# Reshaping an antibody against a single-stranded DNA-binding protein

The starting design is an antibody Fv that rests, mainly through its light chain, on the strands and an adjoining loop of a single-stranded DNA-binding protein from an Acidimicrobiales bacterium.

Target: MNVVVLHGTLSSDAVTRALPSGDRLVQLELTIREAGSPTASVPLAWIGAPARATSWLAGTELVVRGRVQRRFFRVSGTTSSRTEVVVEAAVPARQRARASALVRAASVVLADGSETDALEVR

Starting design: VH: EVQLLESGGGLVQPGGSLRLSCAASGFTFSDSNMNWVRQAPGKGLEWVSSIRASDGFTYYADSLKGRFTISRDNSKNTLYLQMNSLRAEDTAVYYCARYGGRGFDIWGQGTLVTVSS VL: QSVLTQPPSASGTPGQRVTISCTGTSSDVGVLERVSWYQQLPGTAPKLLIYGNNKRASGVPNRFSGSKSGTSASLAISGLRSEDFADYYCGTDDYYKMTLVFGGGTRLEIK

Predicted starting complex, target first:
């Protein structure tokens, strides 16, 4: 099971690209600040993003649900990696009802094992 | 009736060039993202290239190393593939295909390109 | 070698159910977000069966179904018929490379 929920602020404007299929790809850089922790920067990729996401600017606060993906690739004969979150849903945090629904939907995904209602992520 | 008809295949020596054509009918070609997909004899499908309807932006498989050029002429409802510096590994049936937002939903019957000395 | 791995063959008997898997195996391949499935009958061009992971193309019988979980997708064919003898391919975007990719194909044999 691979589910993540993020709450943060865009550090740059949304970048929109078209895939060869014609699907919209929106790329986002999300900054997460937690008390007592260094600032984290999380790259996001949203395949099939809604049109409203294309206009999101730096400073937009988002709640995001997605999956972590790590890809490996070679650079000058050396193996490198990039970790990012593939977005399944994202909404502006100001839309409190939608943000709460997004977080609840993540709990349902975690509970979709049919035998238990409670999940303990390890 | 929706059709894609490829032409221009044949036998060519290594290092040679060919230009494939694909005539489209029965749909609005100028609104459609068009593609080439190839299949070597006895092998699987390999996507080659796409050209976007809205602005003509092009995409290529990494394996081509800049040797192929996709283009379109909307006034003639025709898709093209210019293939240069051909190699034995380019031997394949080349399909013209539309990616209609739902996958490759329209295919031609293909044209055979054989690269051999 | 395809960056999407499918078993090279599968088999079943008439009336039974078979599944064909499609898995991303290269760190250079994108995530399987929108998977399509194609049937290629001997000597013919491919035909779209499934798009958007689990939606049937027009005219495709409901005995064909698709599903996706994480980096793996599956095509299921129930009620196998002799006419289902074909090669089956999965396809998706590789959004890292901005390419379209196919699986290596699965030859389905009916008894």
């Amino acid at each position: 099971m691979n589910v993540v929920v993020l709450h943060g602020t865009l550090s740059s404007d949304a970048v929109t690209r078209a895939l060869p299929s014609g699907d919209r790809l929106v790329q986002l850089e999300l900054t997460i600040r937690e008390a007592g922790s260094p600032t984290a920067s999380v790259p996001l990729a949203w395949i099939g993003a809604p049109a409203r996401a294309t206009s999101w600017l730096a400073g937009t606060e988002l709640v995001v649900r997605g999956r972590v993906q790590r890809r490996f690739f070679r650079v000058s004969g050396t193996t490198s990696s990039r970790t990012e979150v593939v977005v399944e849903a994202a909404v502006p945090a100001r839309q409190r009802a939608r943000a709460s629904a997004l977080v609840r939907a993540a709990s349902v995904v975690l509970a979709d094992g049919s035998e238990t209602d409670a999940l303990e992520v390890r | 009736e929706v059709q894609l008809l490829e032409s221009g295949g044949g036998l060519v020596q290594p290092g040679g060039s060919l230009r494939l054509s694909c005539a489209a009918s029965g749909f609005t070609f100028s609104d459609s993202n068009m593609n080439w997909v190839r299949q070597a004899p006895g092998k699987g499908l390999e996507w080659v290239s796409s050209i976007r309807a809205s602005d003509g932006f092009t995409y290529y498989a990494d394996s081509l190393k800049g040797r192929f050029t996709i283009s379109r002429d909307n006034s003639k409802n025709t898709l093209y593939l210019q293939m240069n510096s051909l190699r034995a590994e380019d031997t394949a049936v080349y399909y013209c295909a539309r990616y209609g937002g739902r996958g490759f939903d329209i295919w031609g019957q293909g044209t055979l390109v054989t690269v051999s000395s | 070698q395809s960056v999407l791995t499918q078993p090279p063959s599968a088999s079943g008997t008439p009336g039974q159910r078979v599944t064909i898997s499609c898995t991303g195996t290269s760190s250079d391949v994108g995530v399987l977000e929108r998977v399509s499935w194609y049937q290629q009958l001997p000597g013919t061009a491919p035909k779209l069966l499934i798009y958007g992971n689990n939606k049937r193309a027009s005219g495709v019988p409901n005995r064909f179904s698709g599903s996706k979980s994480g980096t793996s997708a599956s095509l299921a064919i129930s009620g196998l018929r002799s006419e289902d003898f074909a090669d089956y391919y999965c396809g998706t975007d590789d959004y890292y490379k901005m390419t379209l990719v196919f699986g290596g194909g699965t030859r389905l044999e009916i008894k």

HC and LC mark the antibody's heavy and light chains, each numbered sequentially. The LC CDR3 loop and HC Y59 gather around target L19, P20 and S21, while LC E33 and R34 form salt bridges with target R67 and D23, respectively. All structures here are predicted, and every binding outcome is computed from them rather than measured.

Each round alters the reference, the best design so far.

## Round 1: LC D93->Y/Y95->W/Y96->F

What does a more aromatic LC CDR3 do?

Prediction: The variant is expected to bind far more weakly, with no reliable pose. The original residues hydrogen-bond to target S21 and E84; disturbing those bonds while adding bulk may be responsible.

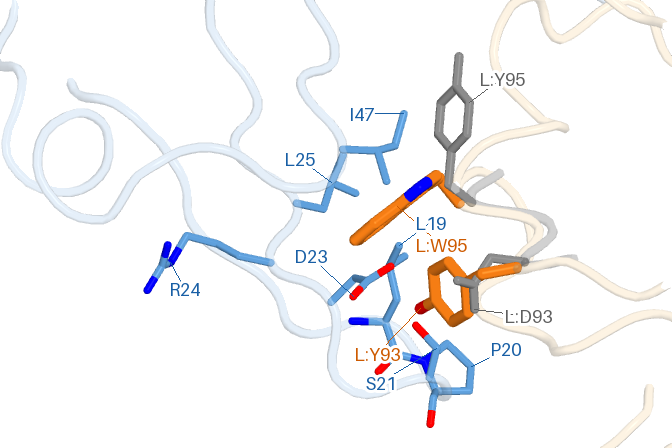
LC Y95->W/D93->Y overlaid on the earlier pose, with old side chains gray, new ones orange, and target residues including S21 and L25 blue. Only one of the repeated predictions is pictured each time, with dashes for its possible hydrogen bonds; only those that persist from model to model count as bonds in the text.

## Round 2: LC S27->Y/T99->Y

How do tyrosines fare in place of two small residues?

Prediction: Much weaker binding is predicted, and placement is uncertain. LC S27 originally pairs backbones with target F72, and LC T99 grazes target P20, so crowding is possible.

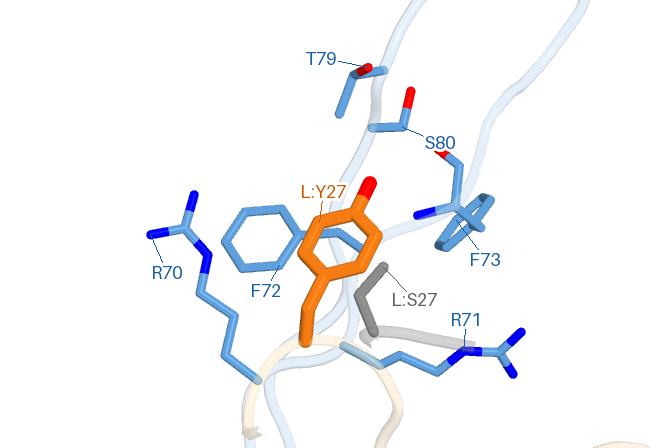
LC S27->Y overlaid on the earlier pose near target R71 and F72.

## Round 3: LC S27->P/V31->Q/Y95->M/Y96->H

What follows from remodelling two LC loops?

Prediction: This design is predicted to bind more weakly. LC H96 hydrogen-bonds to target R71 and E84. LC M95 still covers target L25, A45 and I47 but loses the E84 bond, while LC P27 trades its backbone partner from target F72 to Q69. Either loss could matter.

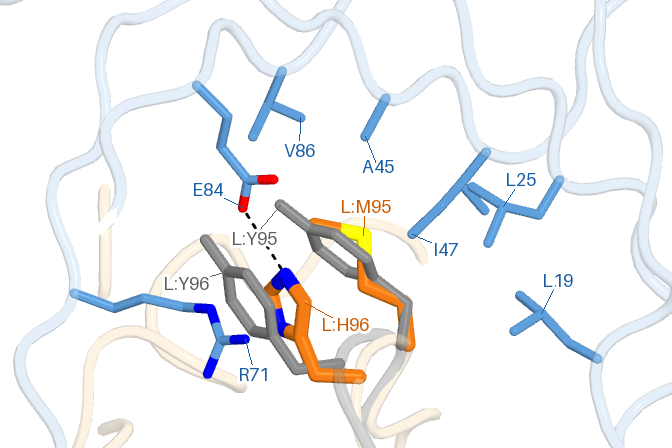
LC Y95->M/Y96->H beside target L25, I47, R71 and E84.

## Round 4: LC D28->N/V31->A/R34->Y/D93->L

What happens when three charges go?

Prediction: The antibody is expected to bind more weakly. LC Y34 meets target I47 instead of pairing with D23, and LC L93 replaces hydrogen bonds to target S21 with packing. The lost salt bridge is one plausible cost.

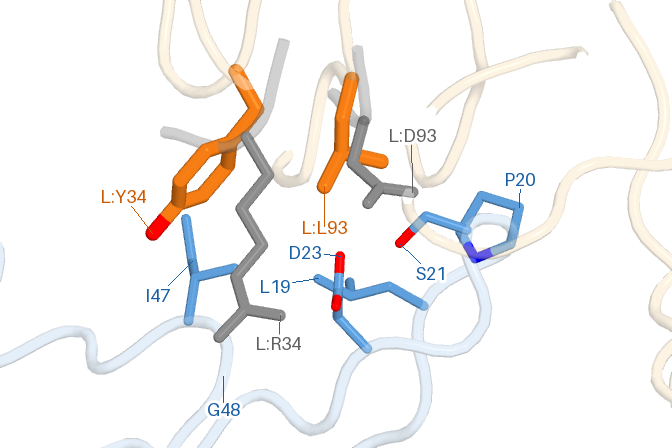
LC D93->L/R34->Y near target S21, D23 and I47.

## Round 5: HC S50->G/Y59->L and LC S27->I/Y95->G

How do glycines and aliphatic residues serve here?

Prediction: Modelled binding is far weaker, and no dependable pose emerges. Both replaced tyrosines supply packing and hydrogen bonds, and LC G95 probably leaves target L25, A45 and I47 uncovered.

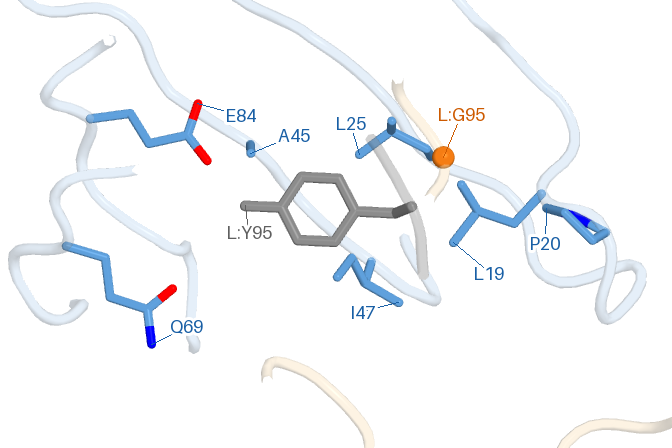
LC Y95->G beside target L25, A45, I47 and E84.

## Round 6: LC D28->E/Y96->F

What do a longer acid and a missing hydroxyl change?

Prediction: Computed binding stays about the same. LC F96 gives up the hydrogen bond to target E84, while LC E28 gains a salt bridge with target R71, perhaps in compensation. The start remains the reference.

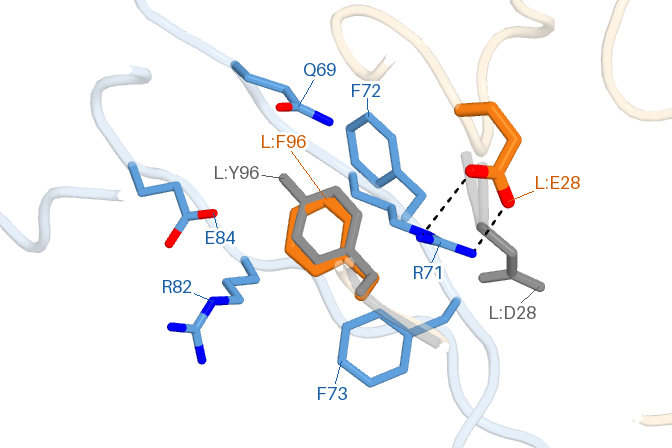
LC Y96->F/D28->E near target R71, R82 and E84.

## Round 7: HC Y59->A and LC R34->Y/D93->A

What comes of two alanines and a new tyrosine?

Prediction: The variant is predicted to bind far more weakly, its pose unresolved. The replaced residues bond to target A18, D23 and S21, respectively, so one target segment probably loses several anchors together.

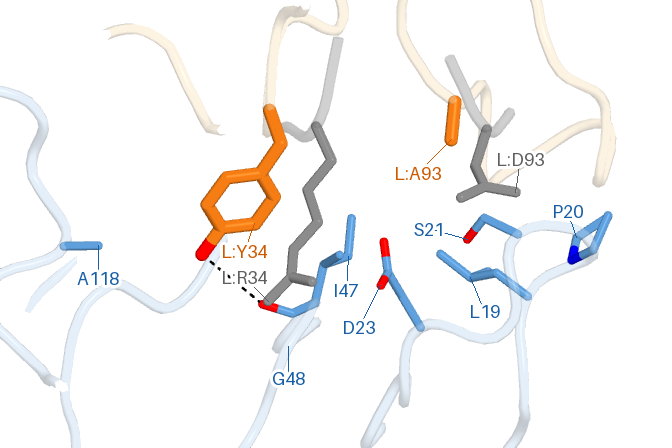
LC R34->Y/D93->A near target S21 and D23.

## Round 8: HC F57->I and LC D93->L/Y96->R/T99->A

How does the design respond to a more positive LC CDR3?

Prediction: It is predicted to bind more tightly and becomes the reference. LC L93 lies against target L19, P20 and S21, removing an acid from beside target D23. LC R96 keeps contact with target R71, and HC R52 gains a hydrogen bond to target L19's backbone. Reduced repulsion may help, but round 4 contains the same leucine, so context matters.

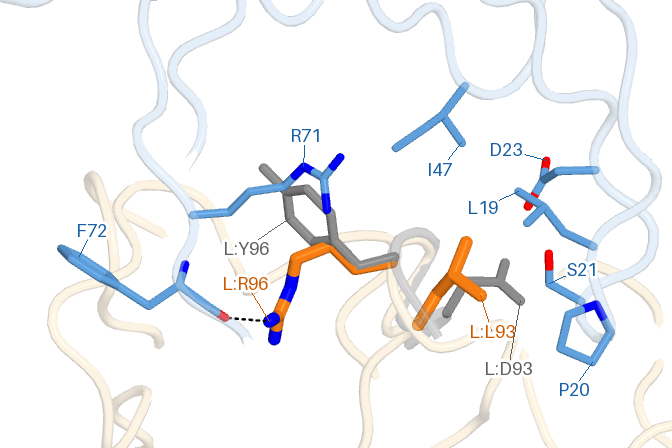
LC D93->L/Y96->R near target P20, S21, D23 and R71.

## Round 9: HC N33->G/Y59->W/Y99->H and LC R34->L

What if four loops change together?

Prediction: Weaker binding is expected. The pose moves, HC W59 lacks tyrosine's bond to the backbone of target A18, and LC L34 touches target D23 without pairing charges. These polar losses may outweigh the new contacts.

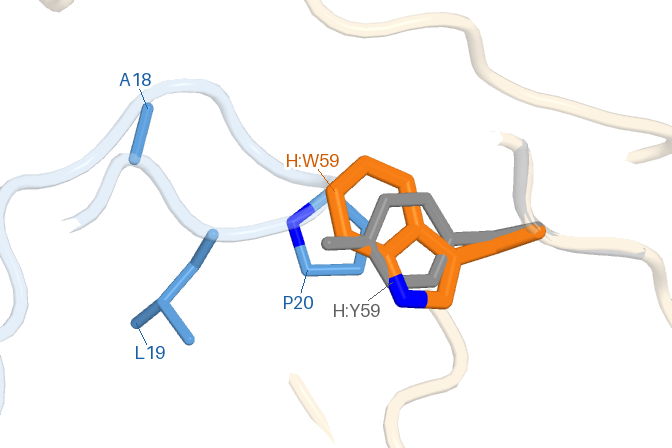
HC Y59->W near target A18, L19 and P20, with the old binder overlaid on the new pose.

## Round 10: HC S54->A and LC V31->A

Does trimming two residues to alanine matter?

Prediction: Modelled binding is essentially unchanged, and the reference stays. HC position 54 has no lasting target contact either way, and LC A31 merely settles against target Q69, which valine brushes.

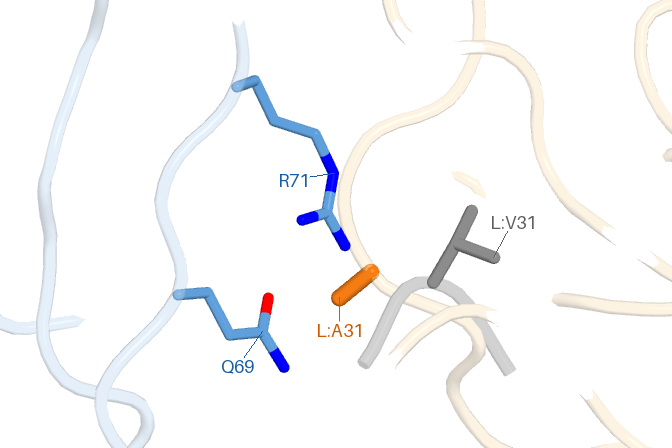
LC V31->A near target Q69 and R71.

## Round 11: LC D28->N/E33->N/R34->Y/R96->Y

What does neutralizing four LC residues do?

Prediction: The design is expected to bind much more weakly and cannot be placed reliably. The salt bridges to target R67 and D23 are no longer possible, though no single substitution can be blamed.

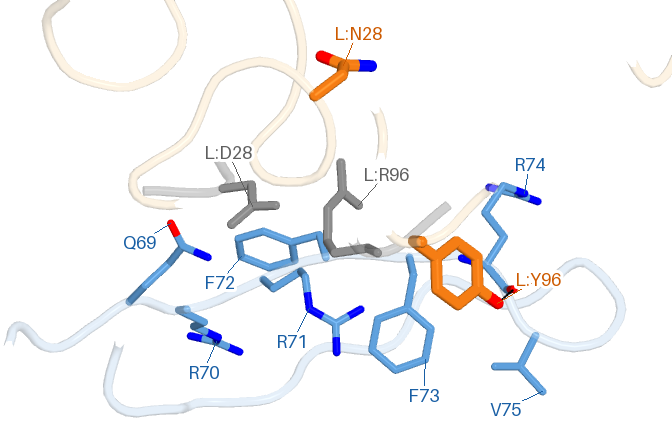
LC R96->Y/D28->N near target R71 and F72.

## Round 12: LC D28->N/V31->A/E33->I

How does a less acidic LC CDR1 fare?

Prediction: Tighter binding is predicted, making this the reference. LC I33 keeps contact with target I47 but gives up the R67 salt bridge. The antibody shifts, bringing LC A31 and L32 onto target V86 and LC K68 away from the like-charged target R67. Better nonpolar packing may repay the lost bridge.

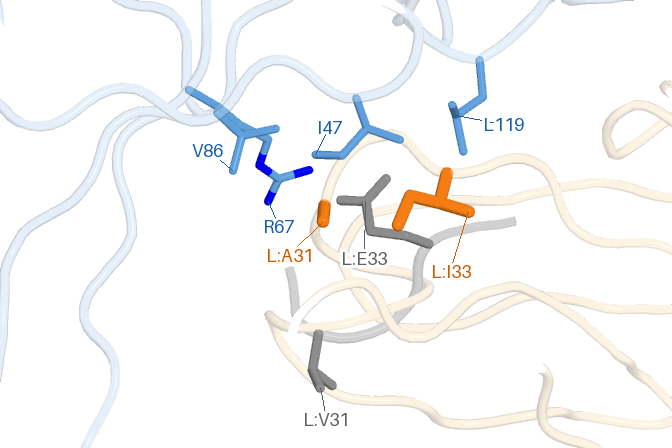
LC E33->I/V31->A near target I47, R67 and V86.

## Round 13: HC Y59->E and LC I33->F

What if one chain loses a ring and the other gains one?

Prediction: Computed binding weakens greatly, with no trustworthy pose. HC E59 probably cannot reproduce tyrosine's fit against target L19 and P20, and LC F33 may crowd target I47.

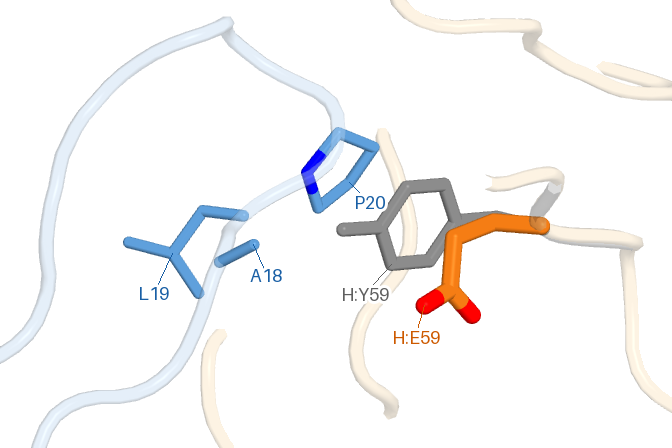
HC Y59->E overlaid on the earlier pose near target A18, L19 and P20.

## Round 14: HC Y99->F and LC R96->K/L100->E

How do two conservative substitutions combine with a new acid?

Prediction: This variant is predicted to bind far more weakly. HC F99 still meets target S21, and LC K96 preserves the salt bridge that arginine now makes with target E84. Suspicion falls on LC E100, which exchanges packing against target P20 and S21 for a hydrogen bond and may bury a charge.

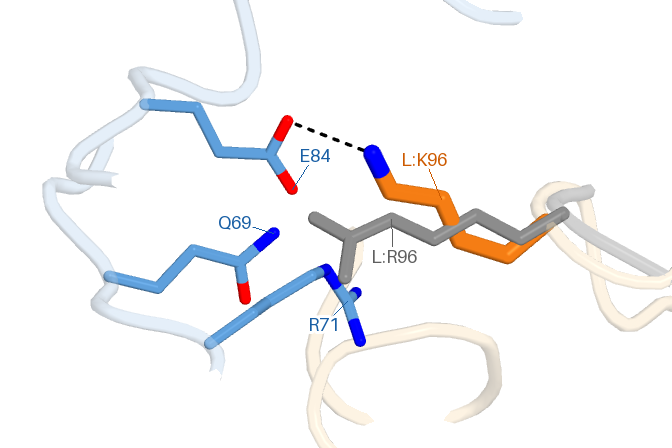
LC R96->K near target Q69, R71 and E84.

## Round 15: HC G101->K and LC L32->F

What do larger residues in HC CDR3 and LC CDR1 bring?

Prediction: The antibody is expected to bind more tightly, and both substitutions enter the reference. LC F32 retains leucine's contacts with target R67, V86 and E88 and extends to G66 and V87. HC K101 makes no persistent contact, so the broad ring is the likelier cause, though it is not tested alone.

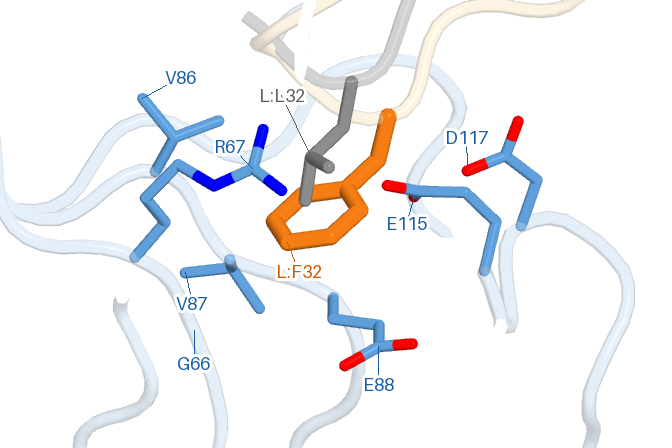
LC L32->F beside target G66, R67, V86, V87 and E88.

## Round 16: HC R52->H/I57->F and LC A31->F

How does the interface take three added rings?

Prediction: Binding is predicted to weaken. HC H52 keeps the bond to target L19, HC F57 reaches target A18, and LC F31 meets target N2, R67 and Q69. LC F32 loses target G66, but the contacts do not clearly explain the decline.

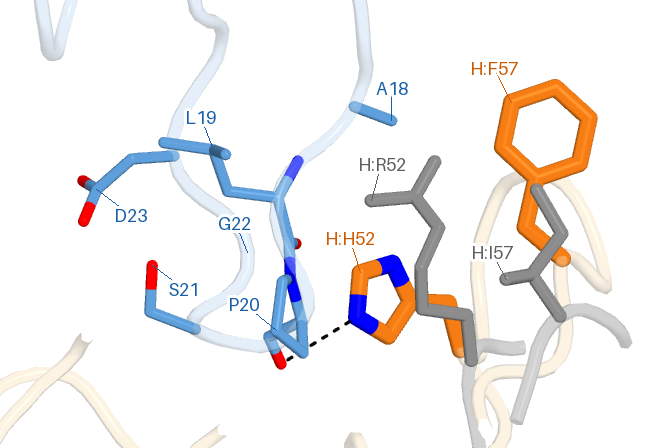
HC R52->H/I57->F near target A18, L19 and P20.

## Round 17: HC N33->L/R52->V and LC R96->N

What happens when two arginines and an asparagine are replaced?

Prediction: The design is expected to bind far more weakly. HC V52 loses hold of target A18 and L19, and LC N96 forfeits the salt bridge to target E84. New contacts with target S21 and F72 apparently cannot compensate.

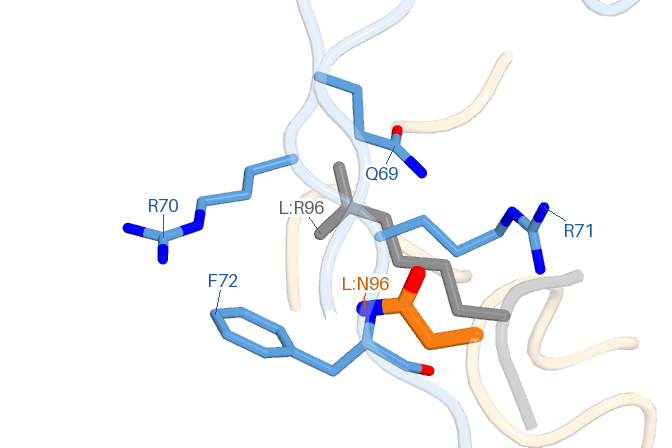
LC R96->N near target R71 and F72, with the old binder overlaid on the new pose.

## What this target wants

The best design comes from round 15 and also carries the substitutions of rounds 8 and 12. It is predicted to bind far more tightly than the start.

Final design: VH: EVQLLESGGGLVQPGGSLRLSCAASGFTFSDSNMNWVRQAPGKGLEWVSSIRASDGITYYADSLKGRFTISRDNSKNTLYLQMNSLRAEDTAVYYCARYGKRGFDIWGQGTLVTVSS VL: QSVLTQPPSASGTPGQRVTISCTGTSSNVGAFIRVSWYQQLPGTAPKLLIYGNNKRASGVPNRFSGSKSGTSASLAISGLRSEDFADYYCGTLDYRKMALVFGGGTRLEIK

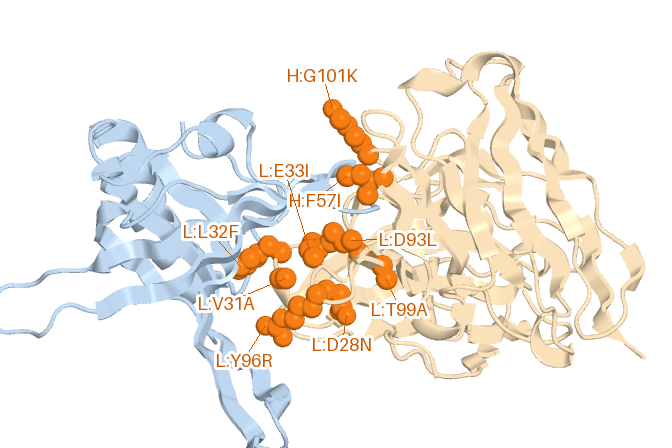
The final complex, with the target pale blue, the binder pale orange and side chains that differ from the start as orange spheres.

Around target A18 to S21, the predictions favor nonpolar cover from LC L93, M98 and L100, with HC R52 and Y59 hydrogen-bonding to the target backbone. Along the strands, they favor an aromatic LC F32 over target V86, an aliphatic LC I33 against target I47, and LC Y95, which both covers target L25 and A45 and hydrogen-bonds to E84. Positive LC R34 and R96 complement target D23 and E84.

The predictions disfavor replacing HC Y59 or LC S27, R34 or Y95, and placing acids against target P20. Because substitutions always come in groups, these preferences remain inferences.